# Editing a minibinder against a Histophilus somni phage tail protein

Target, a phage tail protein from Histophilus somni (possibly one domain of it): MRLKYQDLTDHLVAKLPPRYQANFYSWMDDGEMIDEGKIVTDKGEILFYLEYSAELFFHELPFKQINPLQIMAAINLWLAENDLERYMQDEYKTPFDLTLLDDELADLSFTLKFREPIYLNQMTETEKDLDTETEIWTAETVQEIDVLAEIEK

Starting binder, a helical design of 80 residues: SDDLAEKIIRAFEAGNKQKLLKPVIEFYKEHMKKLQDNGASDKTLEKLRSLFRDFLPKFRSGQLTEEDVKSFIEDVESLQ

Modelled complex:
Amino acid sequence: MRLKYQDLTDHLVAKLPPRYQANFYSWMDDGEMIDEGKIVTDKGEILFYLEYSAELFFHELPFKQINPLQIMAAINLWLAENDLERYMQDEYKTPFDLTLLDDELADLSFTLKFREPIYLNQMTETEKDLDTETEIWTAETVQEIDVLAEIEK
Amino acid sequence: SDDLAEKIIRAFEAGNKQKLLKPVIEFYKEHMKKLQDNGASDKTLEKLRSLFRDFLPKFRSGQLTEEDVKSFIEDVESLQ
């Protein structure tokens, strides 16, 4: 299982010039597991909501070649397609910080709040039982890999 | 600040490299803003940028040592 911020990270990495990709960092802050009782939806039973903040950091962004507004637009368009629940909640603001380093380079960072339902059917045994792994192990491995391996490649 | 430096050292000692990244970037941002607000010379600002530029990729390579962390903190804190 992958979190929304991990999918956003992959999306943004794919849009960046290869030489710049190593200057982009993404990580999750500590979050909260929110249990509001048994909730059954058309998509299945929700076990809990995971609420967390994710940070995006563009180190020494060459802003004359990679326009910060295009980064903002890419984030906004991705959120509009992939985080529809955002507009039903009061968490629609995305704070950013742009620090000019010189006439060519800047540091740009974003803080993204996510609240996403974790469904029971995402955690049940599936085809992976045939491979002797569980969804729970896969979810933890993906988070660790995303911080260390996915971005550091 | 002293709090961020302690967080960085404690996170490294615990072997949790994923938890190092946020406090390191915050430490850098805090010192960049402090130096800019205080009117530091372009040479001082470039030195901070160089220190961070040399340090940050070590998170990707897995080549981060305790000496790297302590030297980075000491070098950044020594800047006027």

The site on the target combined aromatic side chains on strands (Tyr25, Trp27, Phe57) with largely acidic loops carrying Asp29, Asp30, His59, Glu60, Leu101 and Asp102. The binder met it with helices 2 and 3. No experiments were done: all structures were predicted, and each outcome was judged from the modelled interface.

Each step edited the working design, meaning the best binder so far, and was compared with it. Residues below are the binder's unless assigned to the target.

## Step 1

Arg49→Lys, Phe52→Tyr and Leu56→Glu were together predicted to destabilize the complex severely. Arg49 had formed salt bridges with target Glu60 and Asp102, Phe52 had rested on target Phe57 and His59, and Leu56 on target Tyr25 and His59. The variant could not be placed reliably. A shorter cation and a more polar packing face may both have hurt.

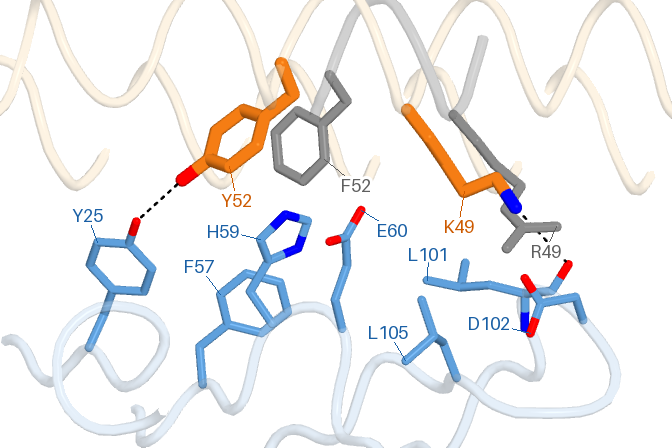
Arg49→Lys and Phe52→Tyr near target Phe57, His59 and Glu60, with old side chains gray, new ones orange and target residues blue. In every panel, a dashed line is a polar contact in that particular model; a bond that most other predictions lack is treated as absent in the text.

## Step 2

With Gln18→Arg, Lys22→Gln and Arg49→Glu, predicted binding was far weaker. Gln18 had only grazed the target, but Lys22 had paired with target Asp29. No dependable pose emerged. Placing an acid at 49, opposite target Glu60 and Asp102, was a plausible cause, though not an isolated one.

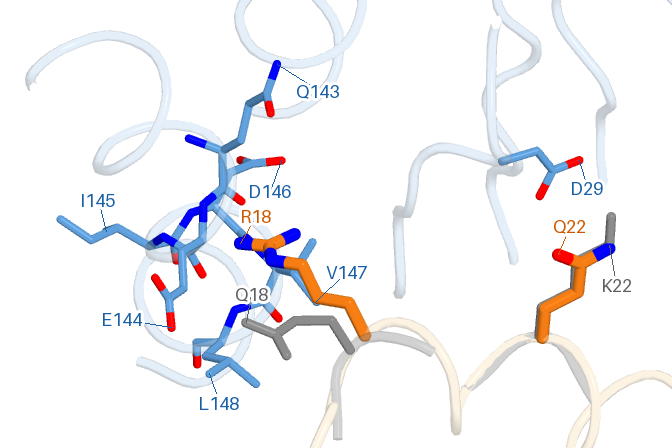
Gln18→Arg and Lys22→Gln, overlaid on the earlier pose, near target Asp29 and Glu144.

## Step 3

Arg49→Asn alone came out far behind in the prediction. Asparagine hydrogen-bonded to target His59 and Glu60, but gave up the salt bridges and the packing against target Leu101. A short, neutral side chain apparently could not replace arginine's reach and charge.

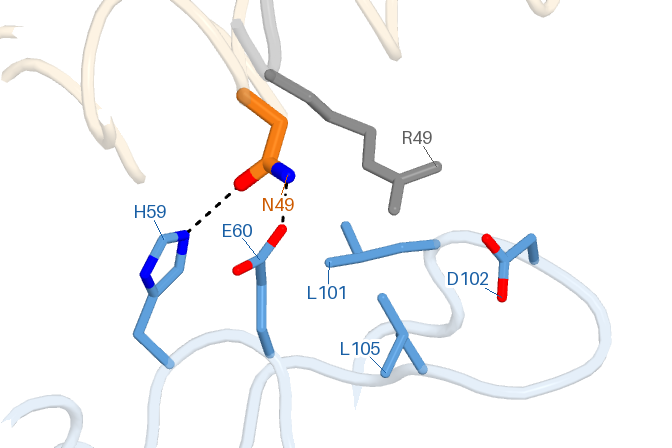
Arg49→Asn beside target His59, Glu60, Leu101 and Asp102.

## Step 4

Arg53→Met was predicted to be highly damaging. Arg53 had lain against target His59 and formed a salt bridge with target Glu60, and the variant had no trustworthy placement. Methionine is long but uncharged, so the charge pair may have mattered in this version of the binder.

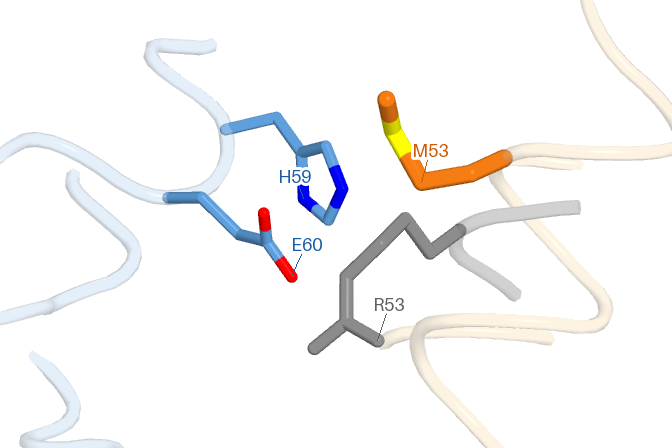
Arg53→Met beside target His59 and Glu60.

## Step 5

Arg49→Pro made predicted binding much weaker. The binder's position became uncertain. Proline cannot form arginine's salt bridges to target Glu60 and Asp102, and, lacking a backbone amide hydrogen, it may also have distorted helix 3.

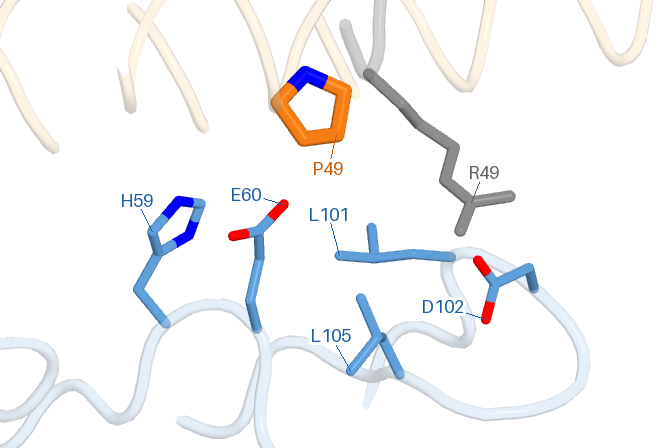
Arg49→Pro near target Glu60, Leu101 and Asp102.

## Step 6

Leu56→Lys was predicted to destabilize the complex. Leucine's packing against target Tyr25 and His59 gave way to hydrogen bonds with target Asn23 and Tyr25. The binder shifted, and Phe52 lost contact with target Phe57. The new polar bonds seemingly did not repay the lost hydrophobic packing.

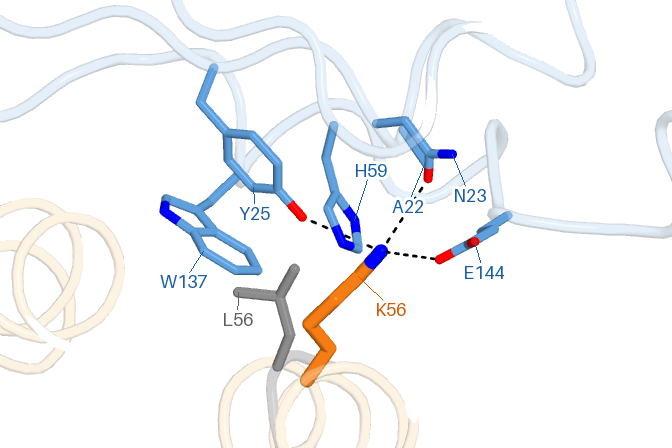
Leu56→Lys near target Asn23, Tyr25 and His59, with the old binder overlaid on the new pose.

## Step 7

Lys22→Asp was predicted to be tolerated, with no clear gain, and was not kept. Aspartate still touched target Trp27, but lost the salt bridge and sat near the like charges of target Asp29 and Glu55. That salt bridge therefore appeared dispensable.

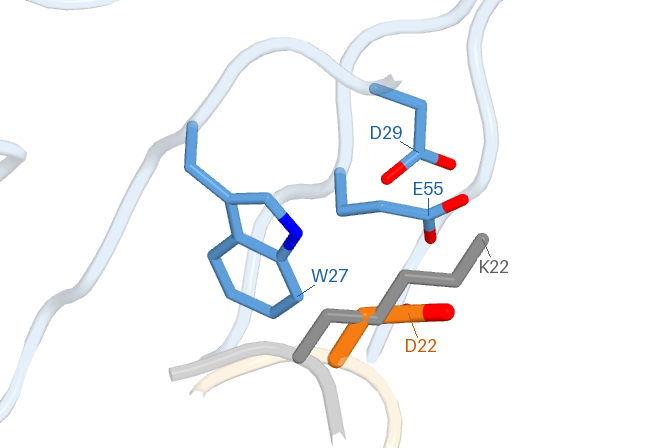
Lys22→Asp beside target Trp27, Asp29 and Glu55.

## Step 8

Gln18→Asn came out ahead in the prediction and entered the working design. Glutamine had brushed target Glu144, while the shorter asparagine only skimmed target Trp27, Met28 and Ala139. The binder repositioned: Lys22 packed against target Glu55 in place of Asp29, and Tyr28 lost its hydrogen bond to target Asp107. These contacts did not clearly explain the gain.

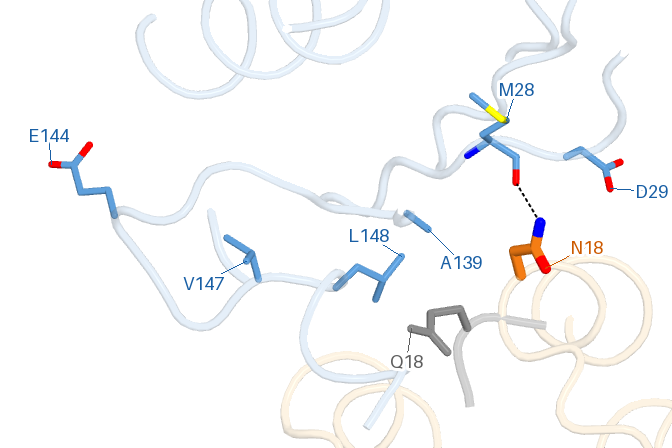
Gln18→Asn near target Met28, Ala139 and Glu144.

## Step 9

Lys19→Arg, Lys29→His and Arg53→Ile left predicted binding about the same and were not carried forward. Arg19 kept a salt bridge to target Asp30 but not Asp29. His29 traded a salt bridge with target Asp97 for packing on target Thr99 and Asp107, hydrogen-bonding to the latter. Ile53 hardly reached target His59 and Glu60.

In the shifted pose, Lys33 paired with target Asp97 and Gln36 bonded to the backbone of target Leu100. Such gains may have offset the loss of Arg53, which had been so costly in step 4.

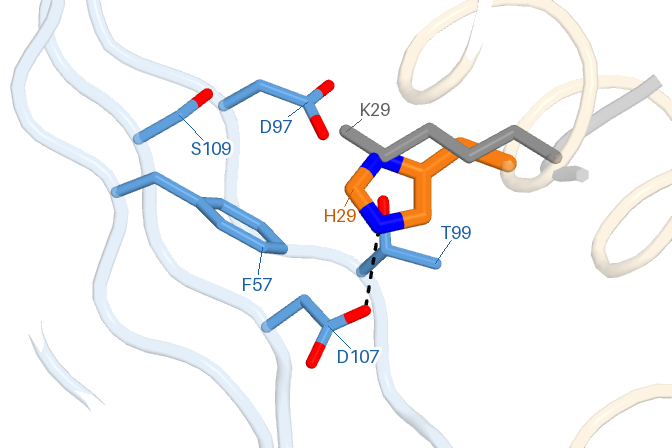
Lys29→His near target Asp97, Thr99 and Asp107.

## Step 10

The combination of Lys17→Arg, Lys22→Gln and Arg60→Ser fell far behind in the prediction. Arg17 made only glancing contact, and Gln22 stayed on target Trp27 without the salt bridge to target Glu55. Ser60 lost arginine's hydrogen bonds to the backbone of target Ala22 and Phe24, along with its packing on target Ala22 and Tyr25, and the binder moved. Since position 22 had earlier accepted aspartate, shortening residue 60 was the likelier cause, though unproven.

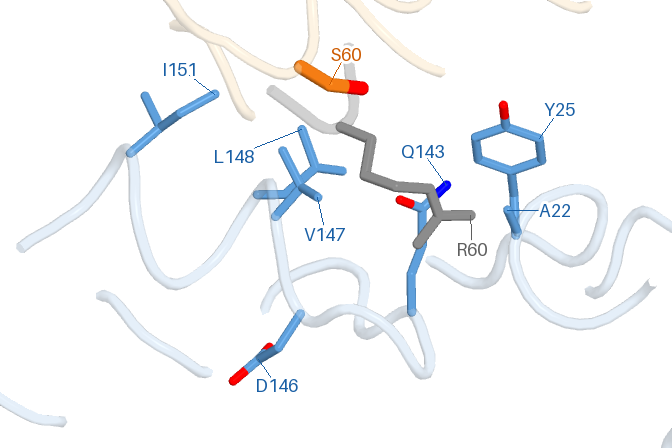
Arg60→Ser near target Ala22, Tyr25, Gln143 and Val147.

## Step 11

Ile25→Val, Phe52→Leu and Ser78→Ala were predicted to stabilize the complex, and all were kept. The smaller hydrophobic residues retained their partners: Val25 sat on target Trp27 and Phe57, and Leu52 on target Phe57 and His59. Position 78, in helix 4, had no lasting target contact. Tyr28 newly settled against target Phe57 and His59, while salt bridges to target Glu55 and Asp97 disappeared. Trimming bulk may have made room for Tyr28, but no single edit could be credited.

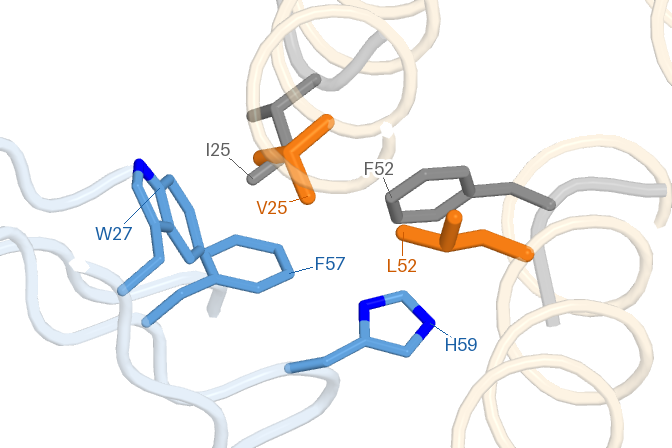
Phe52→Leu and Ile25→Val beside target Trp27, Phe57 and His59.

## Step 12

Predicted binding was stronger with Asp37→Ala, Phe55→Tyr and Arg60→Gln, which all joined the working design. Positions 37 and 55 did not steadily touch the target before or after. Gln60 lost the hydrogen bond to the backbone of target Phe24 but, unlike serine, still lay against target Tyr25. Leu56 gained packing on target Phe57. Reaching that tyrosine may have mattered more at position 60 than charge, although the source of the gain remained unclear.

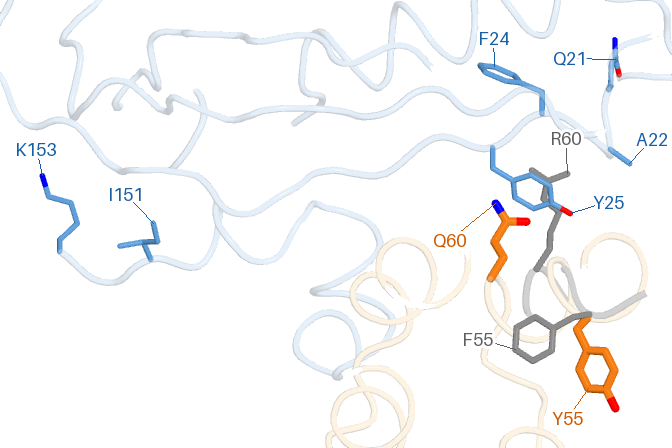
Arg60→Gln and Phe55→Tyr with target Ala22, Phe24 and Tyr25.

## Step 13

Gly15→Ser, Arg49→Tyr and Pro57→Tyr were predicted to be very damaging. Gly15 had sat in a loop without steady target contact, and Pro57 had just grazed target Tyr25. Arg49 had held target His59, Glu60, Leu101 and Asp102. The variant could not be positioned with confidence, as with most earlier replacements of Arg49, though the other edits may have contributed.

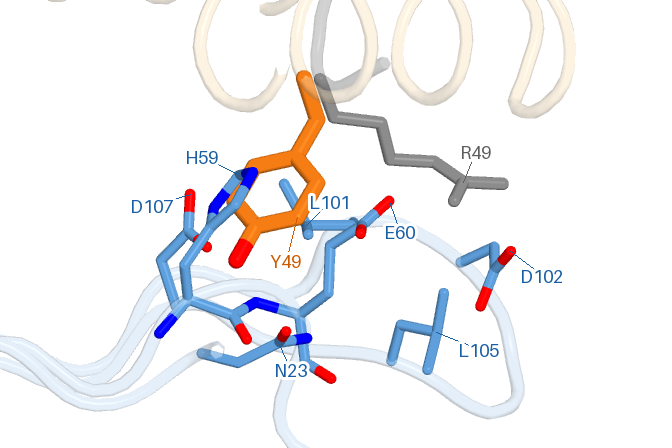
Arg49→Tyr, overlaid on the earlier pose, near target Glu60, Leu101 and Asp102.

## Step 14

Lys17→Gln, Leu21→Phe and Arg49→Leu came out far behind in the prediction. Again no reliable pose was found. Leucine at 49 could not pair with the target's acids, and phenylalanine might have crowded target Trp27, where Leu21 had packed. Lys17 had no stable contact to lose.

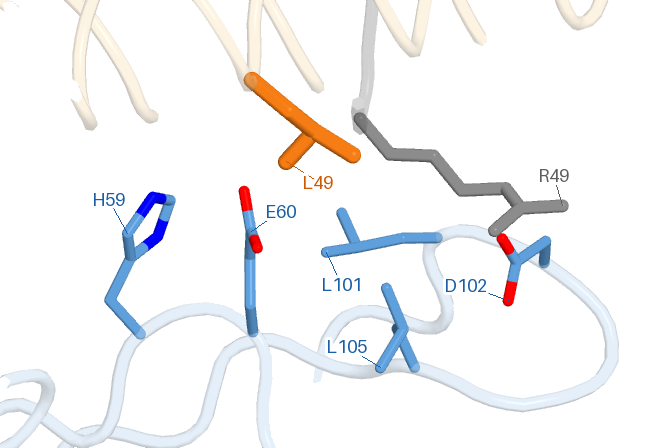
Arg49→Leu near target Glu60, Leu101 and Asp102.

## Step 15

Asp2→Arg, Lys17→Thr and Glu30→Ala came out level in the prediction and were not adopted. None of these positions consistently touched the target in either form. Making the binder more positive away from the contacts seemed to offer nothing, despite the acidic site.

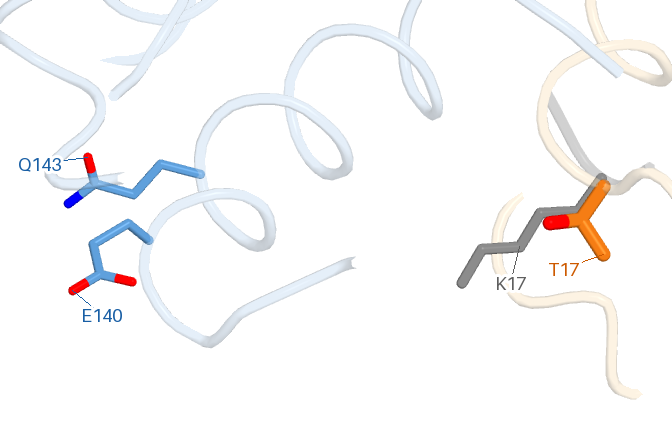
Lys17→Thr with target Glu140 and Gln143.

## Step 16

Lys17→Thr alone left predicted binding essentially unchanged, so the working design stood. Neither side chain engaged the target steadily, and new packing of Asn18 against target Glu152 and Lys153 brought no evident benefit.

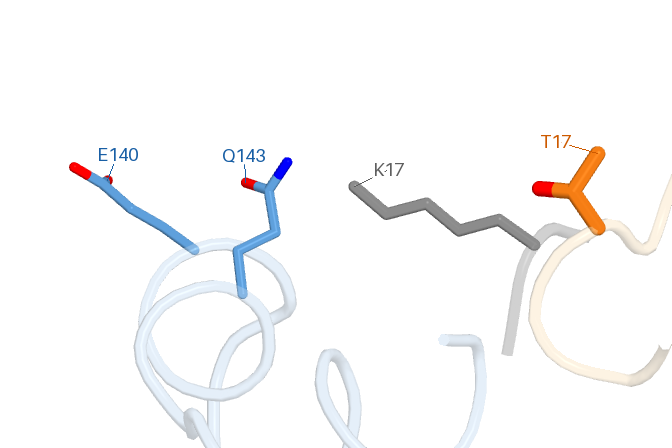
Lys17→Thr as a single edit, with target Glu140 and Gln143.

## The final design and what the target wants

The best design came from step 12 and carried Gln18→Asn, Ile25→Val, Asp37→Ala, Phe52→Leu, Phe55→Tyr, Arg60→Gln and Ser78→Ala. Its predicted binding was far stronger than the starting binder's, and its interface was modelled with confidence.

Final sequence: SDDLAEKIIRAFEAGNKNKLLKPVVEFYKEHMKKLQANGASDKTLEKLRSLLRDYLPKFQSGQLTEEDVKSFIEDVEALQ

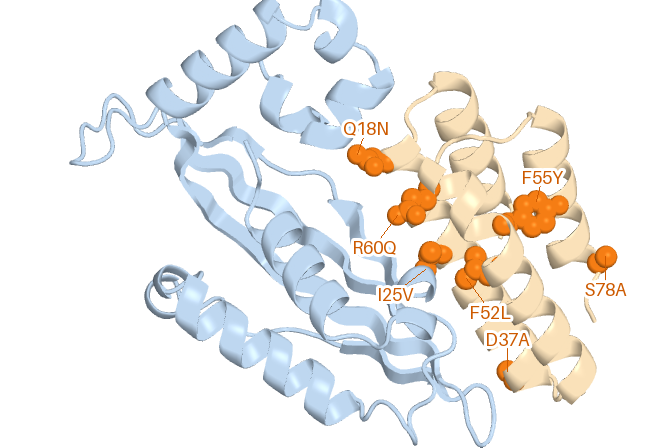
The final complex, with the target pale blue, the binder pale orange and side chains that differ from the start as orange spheres.

The predictions most consistently favored arginine at 49, bridging target Glu60 and Asp102 while lying against target Leu101. Every variant without it fared far worse, including one with lysine among other edits. Arginine was also the safer choice at 53, opposite target Glu60, since its loss was tolerated only alongside other changes.

Over target Tyr25, Trp27, Phe57 and His59, the favored surface was hydrophobic and moderate in size: Leu21, Val25, Leu52 and Leu56, joined by Tyr28, which also hydrogen-bonded to target Asp107. Position 60 appeared to need enough length to reach target Tyr25, as glutamine and arginine had, and asparagine was preferred to glutamine at 18. Positions 17 and 22 were more forgiving.

The predictions argued against replacing Arg49, putting a charge at 56, removing Arg53 without compensating contacts and, less certainly, shortening residue 60 to serine.